# Fitting a Nanobody to a Greasy Helical Surface with a Polar Rim

How does a small binding domain hold on to a surface made of helices? The target here is the putative catalytic core domain of a MazG-like NTP pyrophosphohydrolase from *Massilimicrobiota* sp. An134. The binder is a nanobody, a single antibody domain that reaches its target mainly through three loops, CDR1, CDR2 and CDR3. Every structure and every outcome below was computed; nothing was measured at the bench.

Target sequence: MKARKKDMESKPIYEYIGQPALLEQLGEEACELGQASLKMARYIRSENPTPKTAFDVTKDLVEEVSDVLVCIEELKAAGFINDKTINAMKEIKRTRWYERLGGNENV

Starting binder sequence: QVQLQESGGGLVQAGGSLRLSCAASGSIFSLLLSGWYRQAPGKQRELLASIFIGGGTTYADSVKDRFTISRDNAKNTVYLQINSLKPEDTAVYYCNSVVLLRSGEFGDYWGQGTQVTVSS

Predicted complex (target, then binder):
């Protein structure tokens, strides 16, 4: 999903592909991020600790985090979300996570 | 594009310590994940320790109480402190780094290795 840079940087991506396609792309990238996250978890547990595995899991994680963040930035540009609301919700979610842990760090 | 150079190996008596260094040079944006491996003659290469760009570390069970990995981001250098050395630690020690290049591409680089020999 890569547009030619010179001709397209003047408009947000959602204006070229539409809002439904942007949401579908976010869904796909979120699944790929899930796969990358689980593979990194296995690497950290010393499962499949080869040089190729280290390269692959690191590259995938950085790429998929970046892909999701770009899609989220395009959602903001399209007006689905804004930073004020999302940052407030993030603080609520982080607080609830600590409450489930009893306020103790387990990792 | 990137070179890794190990140093700090040598001959040491059992019970001694060595500090291995791995200096990275070239078109590096960041060292995403670095690791130390070793390979003894006739054996498979084994991962000993890893360190992520944010400082998190992992260790093989066989060395977790004797080896410490660390990094100096300003020097693009990764270290392995190896203590309480035993003859079975004799091997060539290799560093590896997964690198984000300034081009935006990813690379996987290895040093040439440094020999550690532990005498009884």

Residues are numbered sequentially along each chain, not by an antibody scheme.

The site on the target consists of helical residues on either side of a short loop. M40, Y43 and I44 come before the loop, N48 and P49 lie in it, and P51, A54, F55, T58, K59, V62 and E63 follow. Much of this is nonpolar, so a binder must cover carbon-rich surface. Yet Y43 and T58 carry hydroxyls, K59 is positive and E63 is negative, so the polar groups need suitable partners too.

In the starting model, CDR2 faced target Y43 and I44, while CDR3 covered F55 and its neighbors. L32 in CDR1 lay against target T58, and framework residues Y37 and W110 met P51. In each trial below, replacements were made on the best design so far, called the baseline.

## Trial 1: S50D

Introduce S to D at position 50, in CDR2, and what you got was a predicted improvement in binding. The original serine hydrogen-bonded to target Y43. Aspartate kept that bond and also lay against the tyrosine. A likely reason is that a charged carboxylate can form a stronger hydrogen bond than a neutral hydroxyl. D50 joined the baseline.

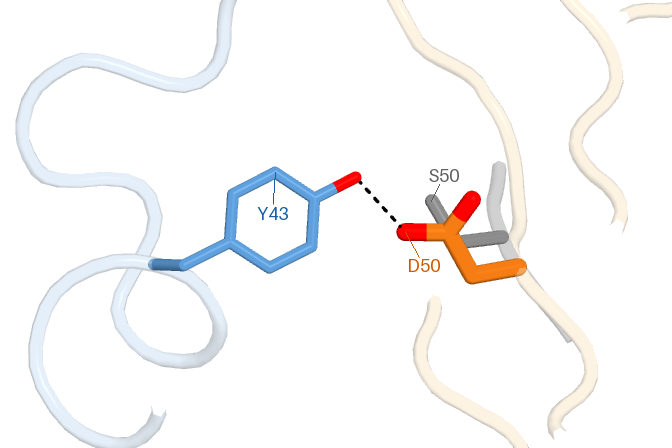
Close-up of S50D beside target Y43, with the old side chain gray, the new one orange and the target blue. Here and below, any dashes link polar atoms that lie close in one sampled model; the text goes by what most predictions agree on, which may be fewer bonds.

## Trial 2: L33I

There was reason to expect that L to I at position 33, in CDR1, would make binding to the target weaker. The baseline leucine made only light contact with target Y43, A54 and T58. Isoleucine sat firmly against T58 but no longer reached the other two, and framework Y37 lost its contact with P51. The two side chains are equally greasy, so the difference probably lies in shape. L33 was kept.

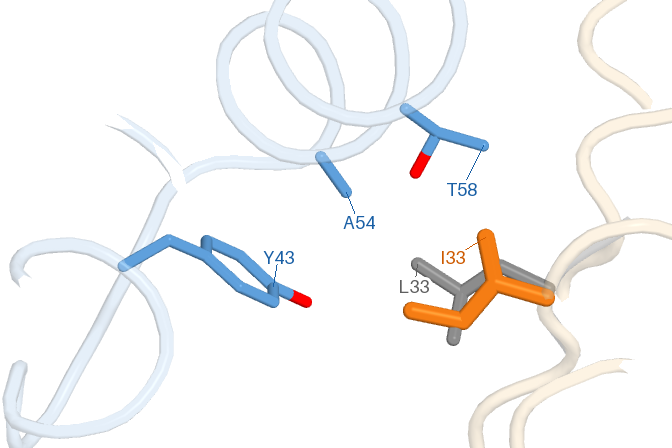
Close-up of L33I with target residues Y43, A54 and T58.

## Trial 3: F106Y, D108L

Predicted binding of the target by this binder after F to Y at position 106 and D to L at position 108, both in CDR3, improved. F106 had covered target F55, K59, V62 and E63; tyrosine held all four and added a hydrogen bond to E63. D108 had touched only F55, whereas leucine reached P51 as well. Swapping a charge for a greasy side chain plausibly suits that nonpolar pair, but the trial could not divide the credit. Both replacements entered the baseline.

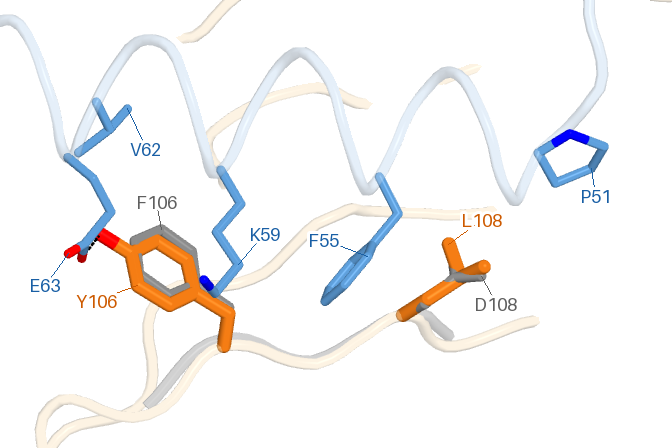
Close-up of F106Y and D108L with target residues P51, F55, K59, V62 and E63.

## Trial 4: D50S, V98I, Y106F, L108E

For D to S at position 50, V to I at 98, Y to F at 106 and L to E at 108, the predicted affinity flag read down, by a large margin. S50 barely met target Y43 and lost the hydrogen bond made by D50. I98, in CDR3, kept valine's contacts with F55 and T58. F106 kept its packing but not the bond to E63, and E108 still touched P51 and F55. The whole binder also shifted on the target. Placing a charge against P51 and F55 may have hurt, but four simultaneous changes leave the cause open. The baseline stood.

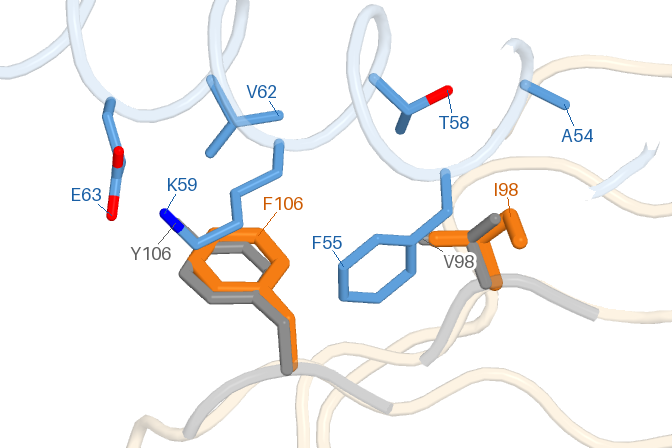
Close-up of Y106F and V98I with target residues A54, F55, T58, K59, V62 and E63.

## Trial 5: G56F, T58I, L101T, G104R

If G to F at position 56, T to I at 58, L to T at 101 and G to R at 104 were tested together, the design should come out ahead of the running best. In CDR2, G56 had no steady contact, while F56 lay against target I44. I58 kept the contact with I44 that the binder's T58 had made. In CDR3, neither T101 nor R104 gained a steady contact. L33 now rested on A54. More nonpolar surface around I44 is a reasonable explanation, though the four changes were not separated. All four joined the baseline.

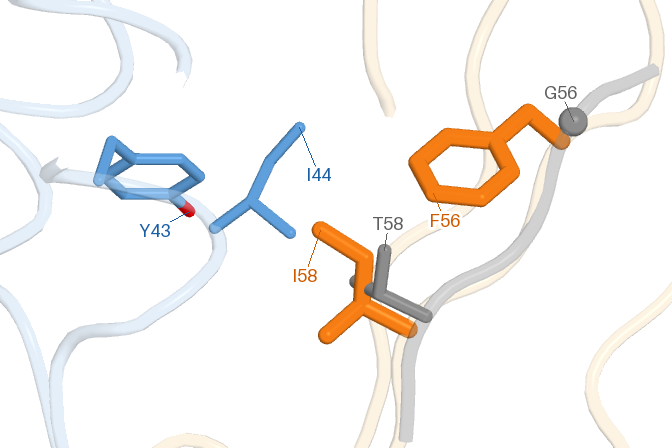
Close-up of T58I and G56F with target residues Y43 and I44.

## Trial 6: F56M, V98Y

Looking at F to M at position 56 and V to Y at 98, the predicted binding verdict was strongly unfavorable. M56 only grazed target I44, which F56 had covered. Y98 kept F55 but exchanged T58 for K59. Nearby, L32 lost T58, and Y106 lost both F55 and its hydrogen bond to E63, while L33 gained T58. The bulky tyrosine may have crowded its neighbors, but the pair was not tested apart. The baseline stayed as it was.

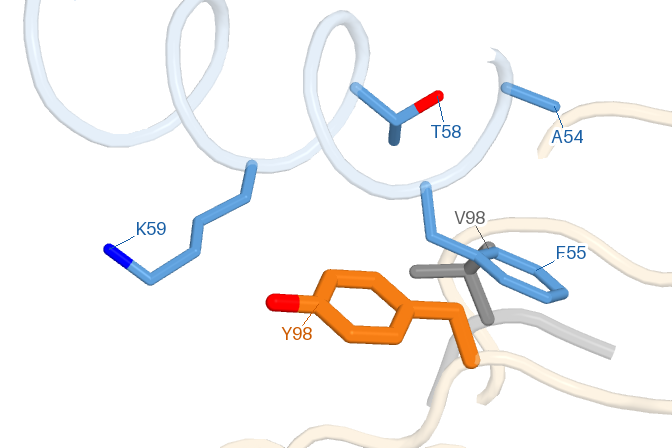
Close-up of V98Y with target residues A54, F55, T58 and K59.

## Trial 7: Y106F

Introduce Y to F at position 106 and what you got was no clear predicted shift in binding. Phenylalanine covered the same four target residues, F55, K59, V62 and E63, and only the hydrogen bond to E63 disappeared. This single replacement suggests that the aromatic ring matters more here than the hydroxyl. Y106 remained in the baseline.

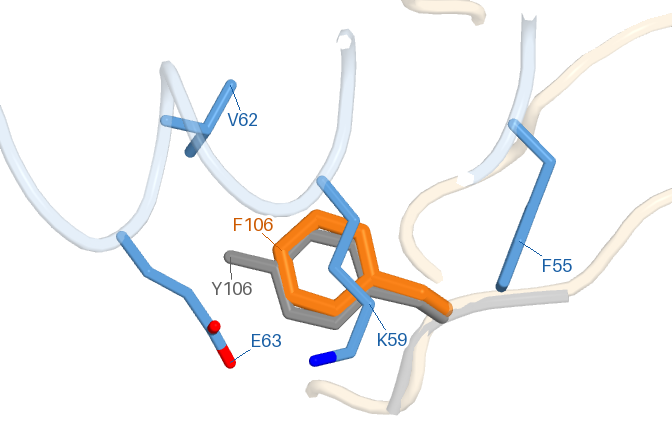
Close-up of Y106F with target residues F55, K59, V62 and E63.

## Trial 8: L32F, L33P, Y106A, L108H

There was reason to expect that L to F at position 32, L to P at 33, Y to A at 106 and L to H at 108 would make binding much weaker. In the baseline, L32 covered target T58 and V62, L33 met A54, Y106 spanned F55 to E63, and L108 met P51 and F55. The variant could not be placed on the target with any confidence, so there were no new contacts to interpret. Alanine does remove the ring at 106, but no single culprit can be named. The baseline was unchanged.

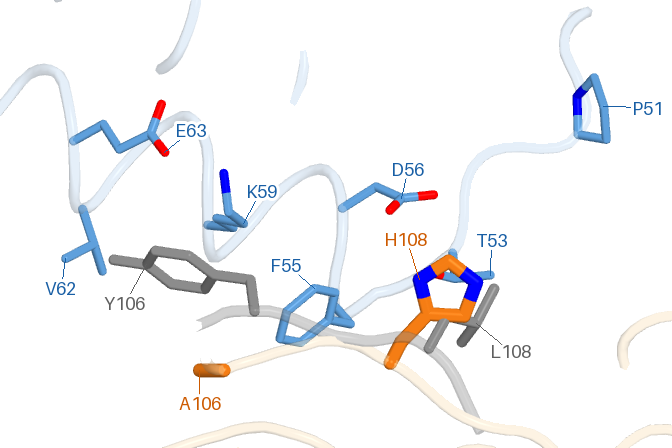
Close-up of Y106A and L108H with target residues P51, T53, F55, D56, K59, V62 and E63.

## Trial 9: Y106D, L108T

Predicted binding of the target by this binder after Y to D at position 106 and L to T at 108 deteriorated badly. D106 made no steady contact, giving up target F55, K59, V62 and E63. T108 only brushed P51 and F55, where leucine had sat firmly. Both replacements put smaller, more polar groups against a largely nonpolar patch, a plausible reason for the joint loss. Neither was carried forward.

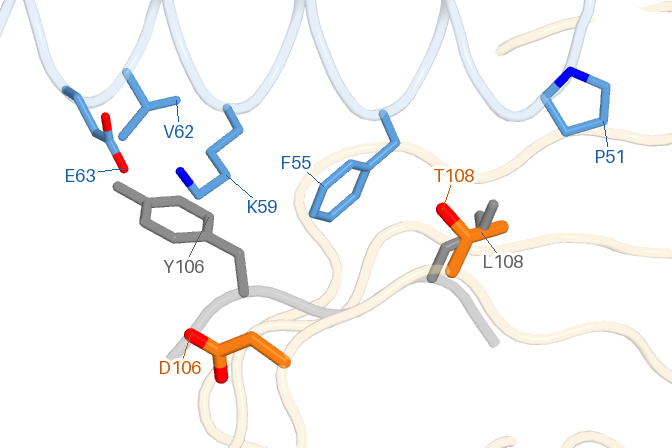
Close-up of Y106D and L108T with target residues P51, F55, K59, V62 and E63.

## Trial 10: L33F, F52L, V98I, L108V

For L to F at position 33, F to L at 52, V to I at 98 and L to V at 108, the predicted affinity flag read far down. F33 and I98 actually touched more of the target, adding Y43 and A54 respectively. But L52, in CDR2, lost M40, and V108 lost P51. The backbones of framework residues R45 and L47 also gave up their hydrogen bonds to N48. Greasy side chains are evidently not interchangeable here, though which one did the damage is unknown. The baseline held.

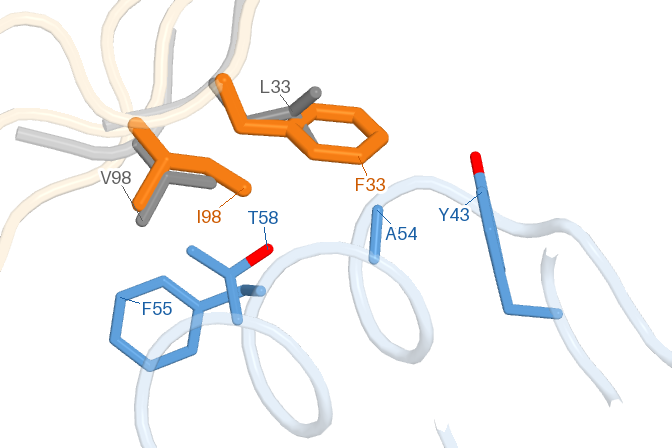
Close-up of V98I and L33F with target residues Y43, A54, F55 and T58.

## Trial 11: L33F, D50G, F56W, I58L

If L to F at position 33, D to G at 50, F to W at 56 and I to L at 58 were tested together, the design should come out behind the running best. F33 again covered both target Y43 and A54, and W56 still met I44. G50, with no side chain to offer, lost the hydrogen bond to Y43, and L58 touched I44 only weakly. Both backbone bonds to N48 went as well. The missing carboxylate is one plausible contributor among four. The baseline was retained.

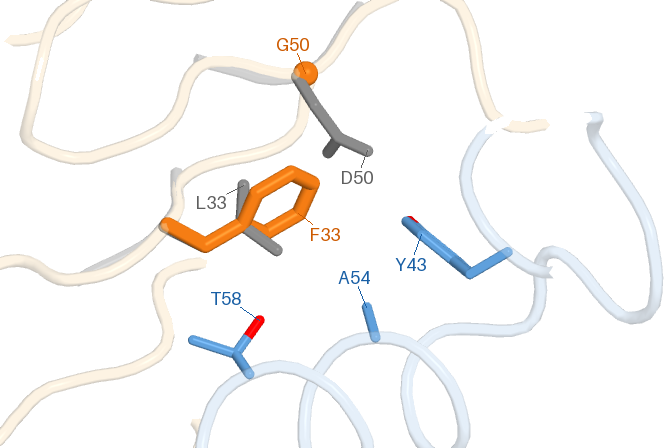
Close-up of L33F and D50G with target residues Y43, A54 and T58.

## Trial 12: L32A

Looking at L to A at position 32, in CDR1, the predicted binding verdict was strongly unfavorable. L32 had covered target T58 and V62; alanine barely reached T58. Framework L47 lost P49, and the backbone bonds from R45 and L47 to N48 vanished. Here one replacement stood alone, so the loss can be tied to it. Alanine is probably too small to fill the space. L32 was kept.

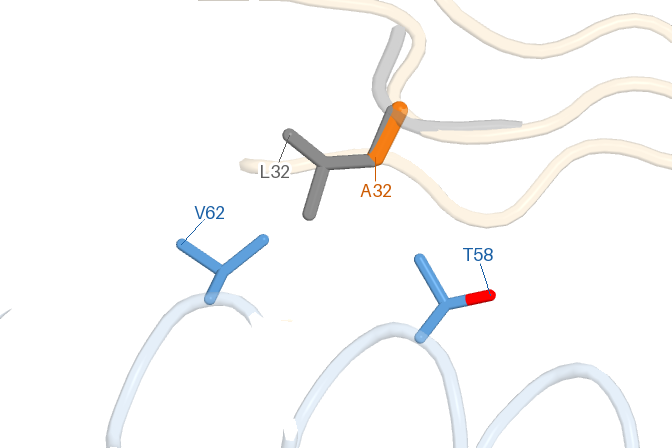
Close-up of L32A with target residues T58 and V62.

## Trial 13: V98E, Y106D

Introduce V to E at position 98 and Y to D at 106 and what you got was a large predicted decline in binding. The baseline valine sat on target F55 and T58, and Y106 on F55, K59, V62 and E63. No reliable placement emerged for the variant, so its contacts cannot explain the result. Two added negative charges, close to E63 in the baseline arrangement, are a reasonable suspicion. The baseline survived.

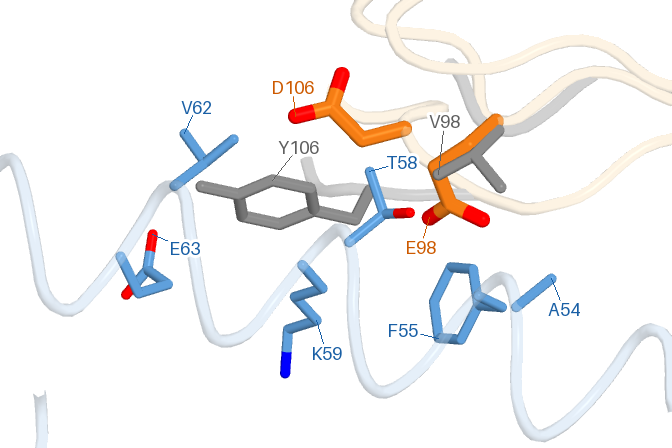
Close-up of Y106D and V98E, laid onto the earlier design's pose, with target residues A54, F55, T58, K59, V62 and E63.

## Trial 14: V98L

There was reason to expect that V to L at position 98 would make binding to the target much weaker. Leucine still met target F55 and T58, exactly as valine had. The changes lay around it: L32 lost T58, L33 gained it, and the R45 backbone lost its bond to N48. Leucine's extra bulk may have disturbed these neighbors, since its own contacts do not account for the drop. V98 stayed.

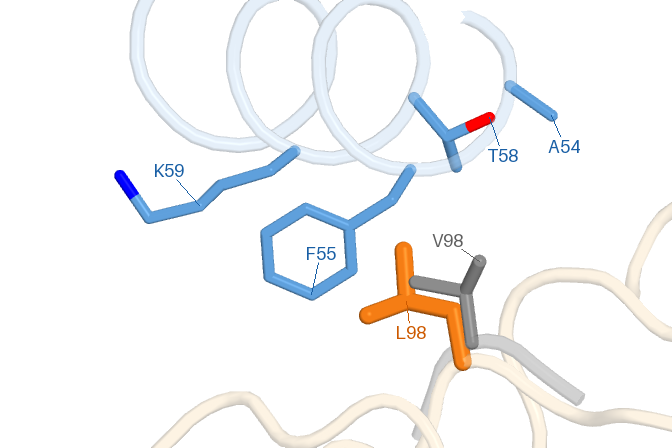
Close-up of V98L with target residues A54, F55, T58 and K59.

## Trial 15: L33T, L108R

Predicted binding of the target by this binder after L to T at position 33 and L to R at 108 deteriorated sharply. T33 gained a hydrogen bond to target T58 but left A54. R108 kept F55 and exchanged P51 for T53. Y37 lost P51, and both backbone bonds to N48 were gone. Polar side chains seem poor substitutes for these two leucines, but their effects were not separated. The baseline was untouched.

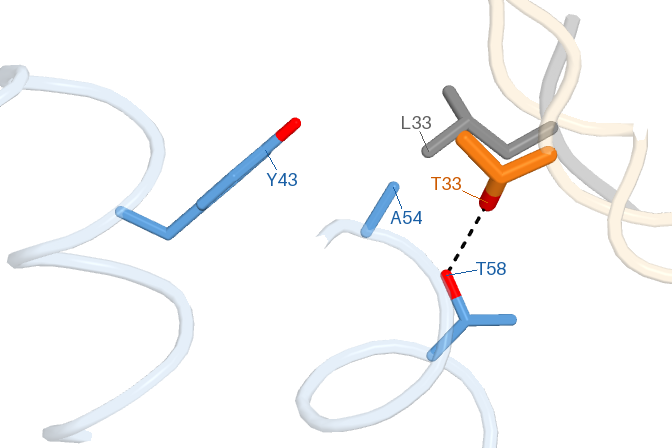
Close-up of L33T with target residues Y43, A54 and T58.

## Trial 16: G107T

For G to T at position 107, in CDR3, the predicted affinity flag read flat. Glycine had only brushed target F55, and so did threonine. With so little contact either way, a near-neutral result is unsurprising. G107 was kept.

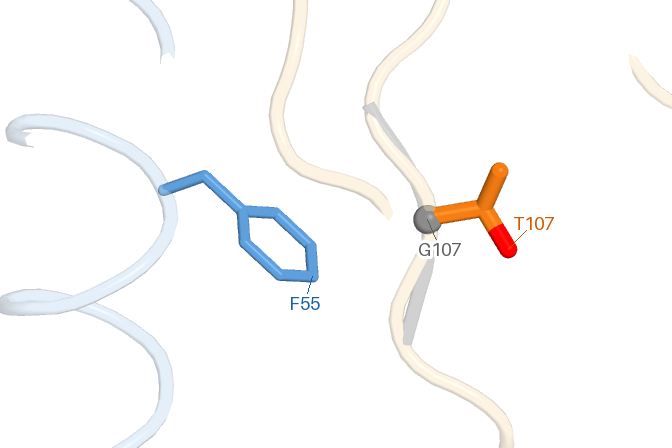
Close-up of G107T with target residue F55.

## Trial 17: D50N, F52W, N96P, V98T

If D to N at position 50, F to W at 52, N to P at 96 and V to T at 98 were tested together, the design should come out behind the running best. N50 still hydrogen-bonded to target Y43. W52 kept M40 and added Y43 and a hydrogen bond to T58, and P96, in CDR3, sat more firmly on P51. Against these gains, T98 lost T58 and the backbone bonds to N48 disappeared. Threonine's added polarity may have suited the spot less well, but the bundle hides each share. The baseline remained.

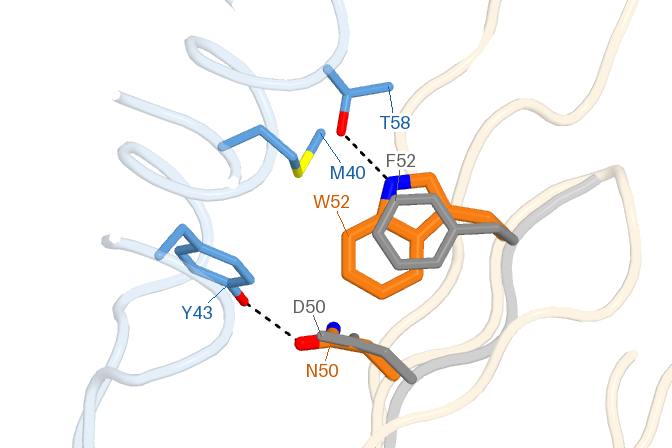
Close-up of F52W and D50N with target residues M40, Y43 and T58.

## The final design

The best design was the one reached in trial 5, carrying S50D, G56F, T58I, L101T, G104R, F106Y and D108L. It was predicted to bind far better than the start, with a confidently modelled interface. Whether it truly binds is unknown.

Final binder sequence: QVQLQESGGGLVQAGGSLRLSCAASGSIFSLLLSGWYRQAPGKQRELLADIFIGGFTIYADSVKDRFTISRDNAKNTVYLQINSLKPEDTAVYYCNSVVLTRSREYGLYWGQGTQVTVSS

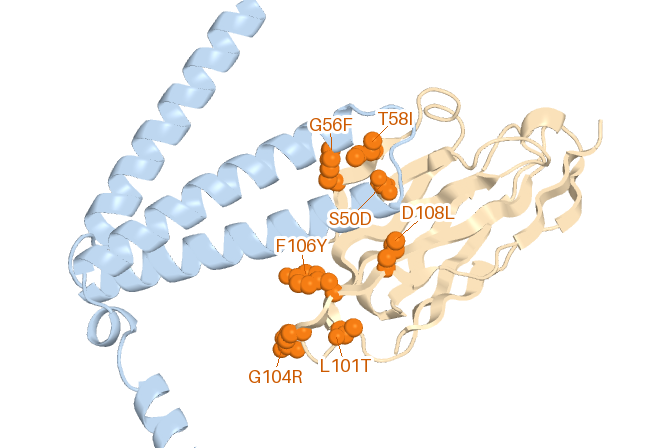
The whole final complex, with the target pale blue, the binder pale orange and the side chains that differ from the start shown as orange spheres.

## What this target wants from a binder

The predictions favor a mostly nonpolar interface with a few well-placed polar contacts. The clearest evidence comes from single replacements. Position 32 needs leucine's bulk over target T58 and V62, since alanine alone cost a great deal. Position 98 favors valine against F55 and T58: leucine alone was much worse, and isoleucine, tyrosine, glutamate and threonine all appeared in losing combinations. Position 33 favors leucine over isoleucine, while phenylalanine, proline and threonine fared poorly in company.

At position 50, aspartate beat serine as a partner for target Y43; asparagine and glycine were tried only in losing groups. Position 106 wants an aromatic ring across F55, K59, V62 and E63. Tyrosine and phenylalanine were about equal, so the hydrogen bond to E63 looks optional, while alanine and aspartate appeared only in large losses.

Other lessons are less certain. Leucine at 108 suits P51 and F55 and arrived with an improvement, while every later substitute there belonged to a losing bundle. Phenylalanine at 56 and isoleucine at 58 cover I44, but came in together with two changes that made no steady contact. Phenylalanine at 52 serves M40, and its replacements were never tested alone. Position 107 tolerated threonine.

Avoid placing charge or small polar groups where CDR3 meets F55, and avoid assuming that more contact means better binding: several losing variants gained contacts. Watch the framework too, because the backbone bonds from R45 and L47 to N48 were often lost in weaker designs.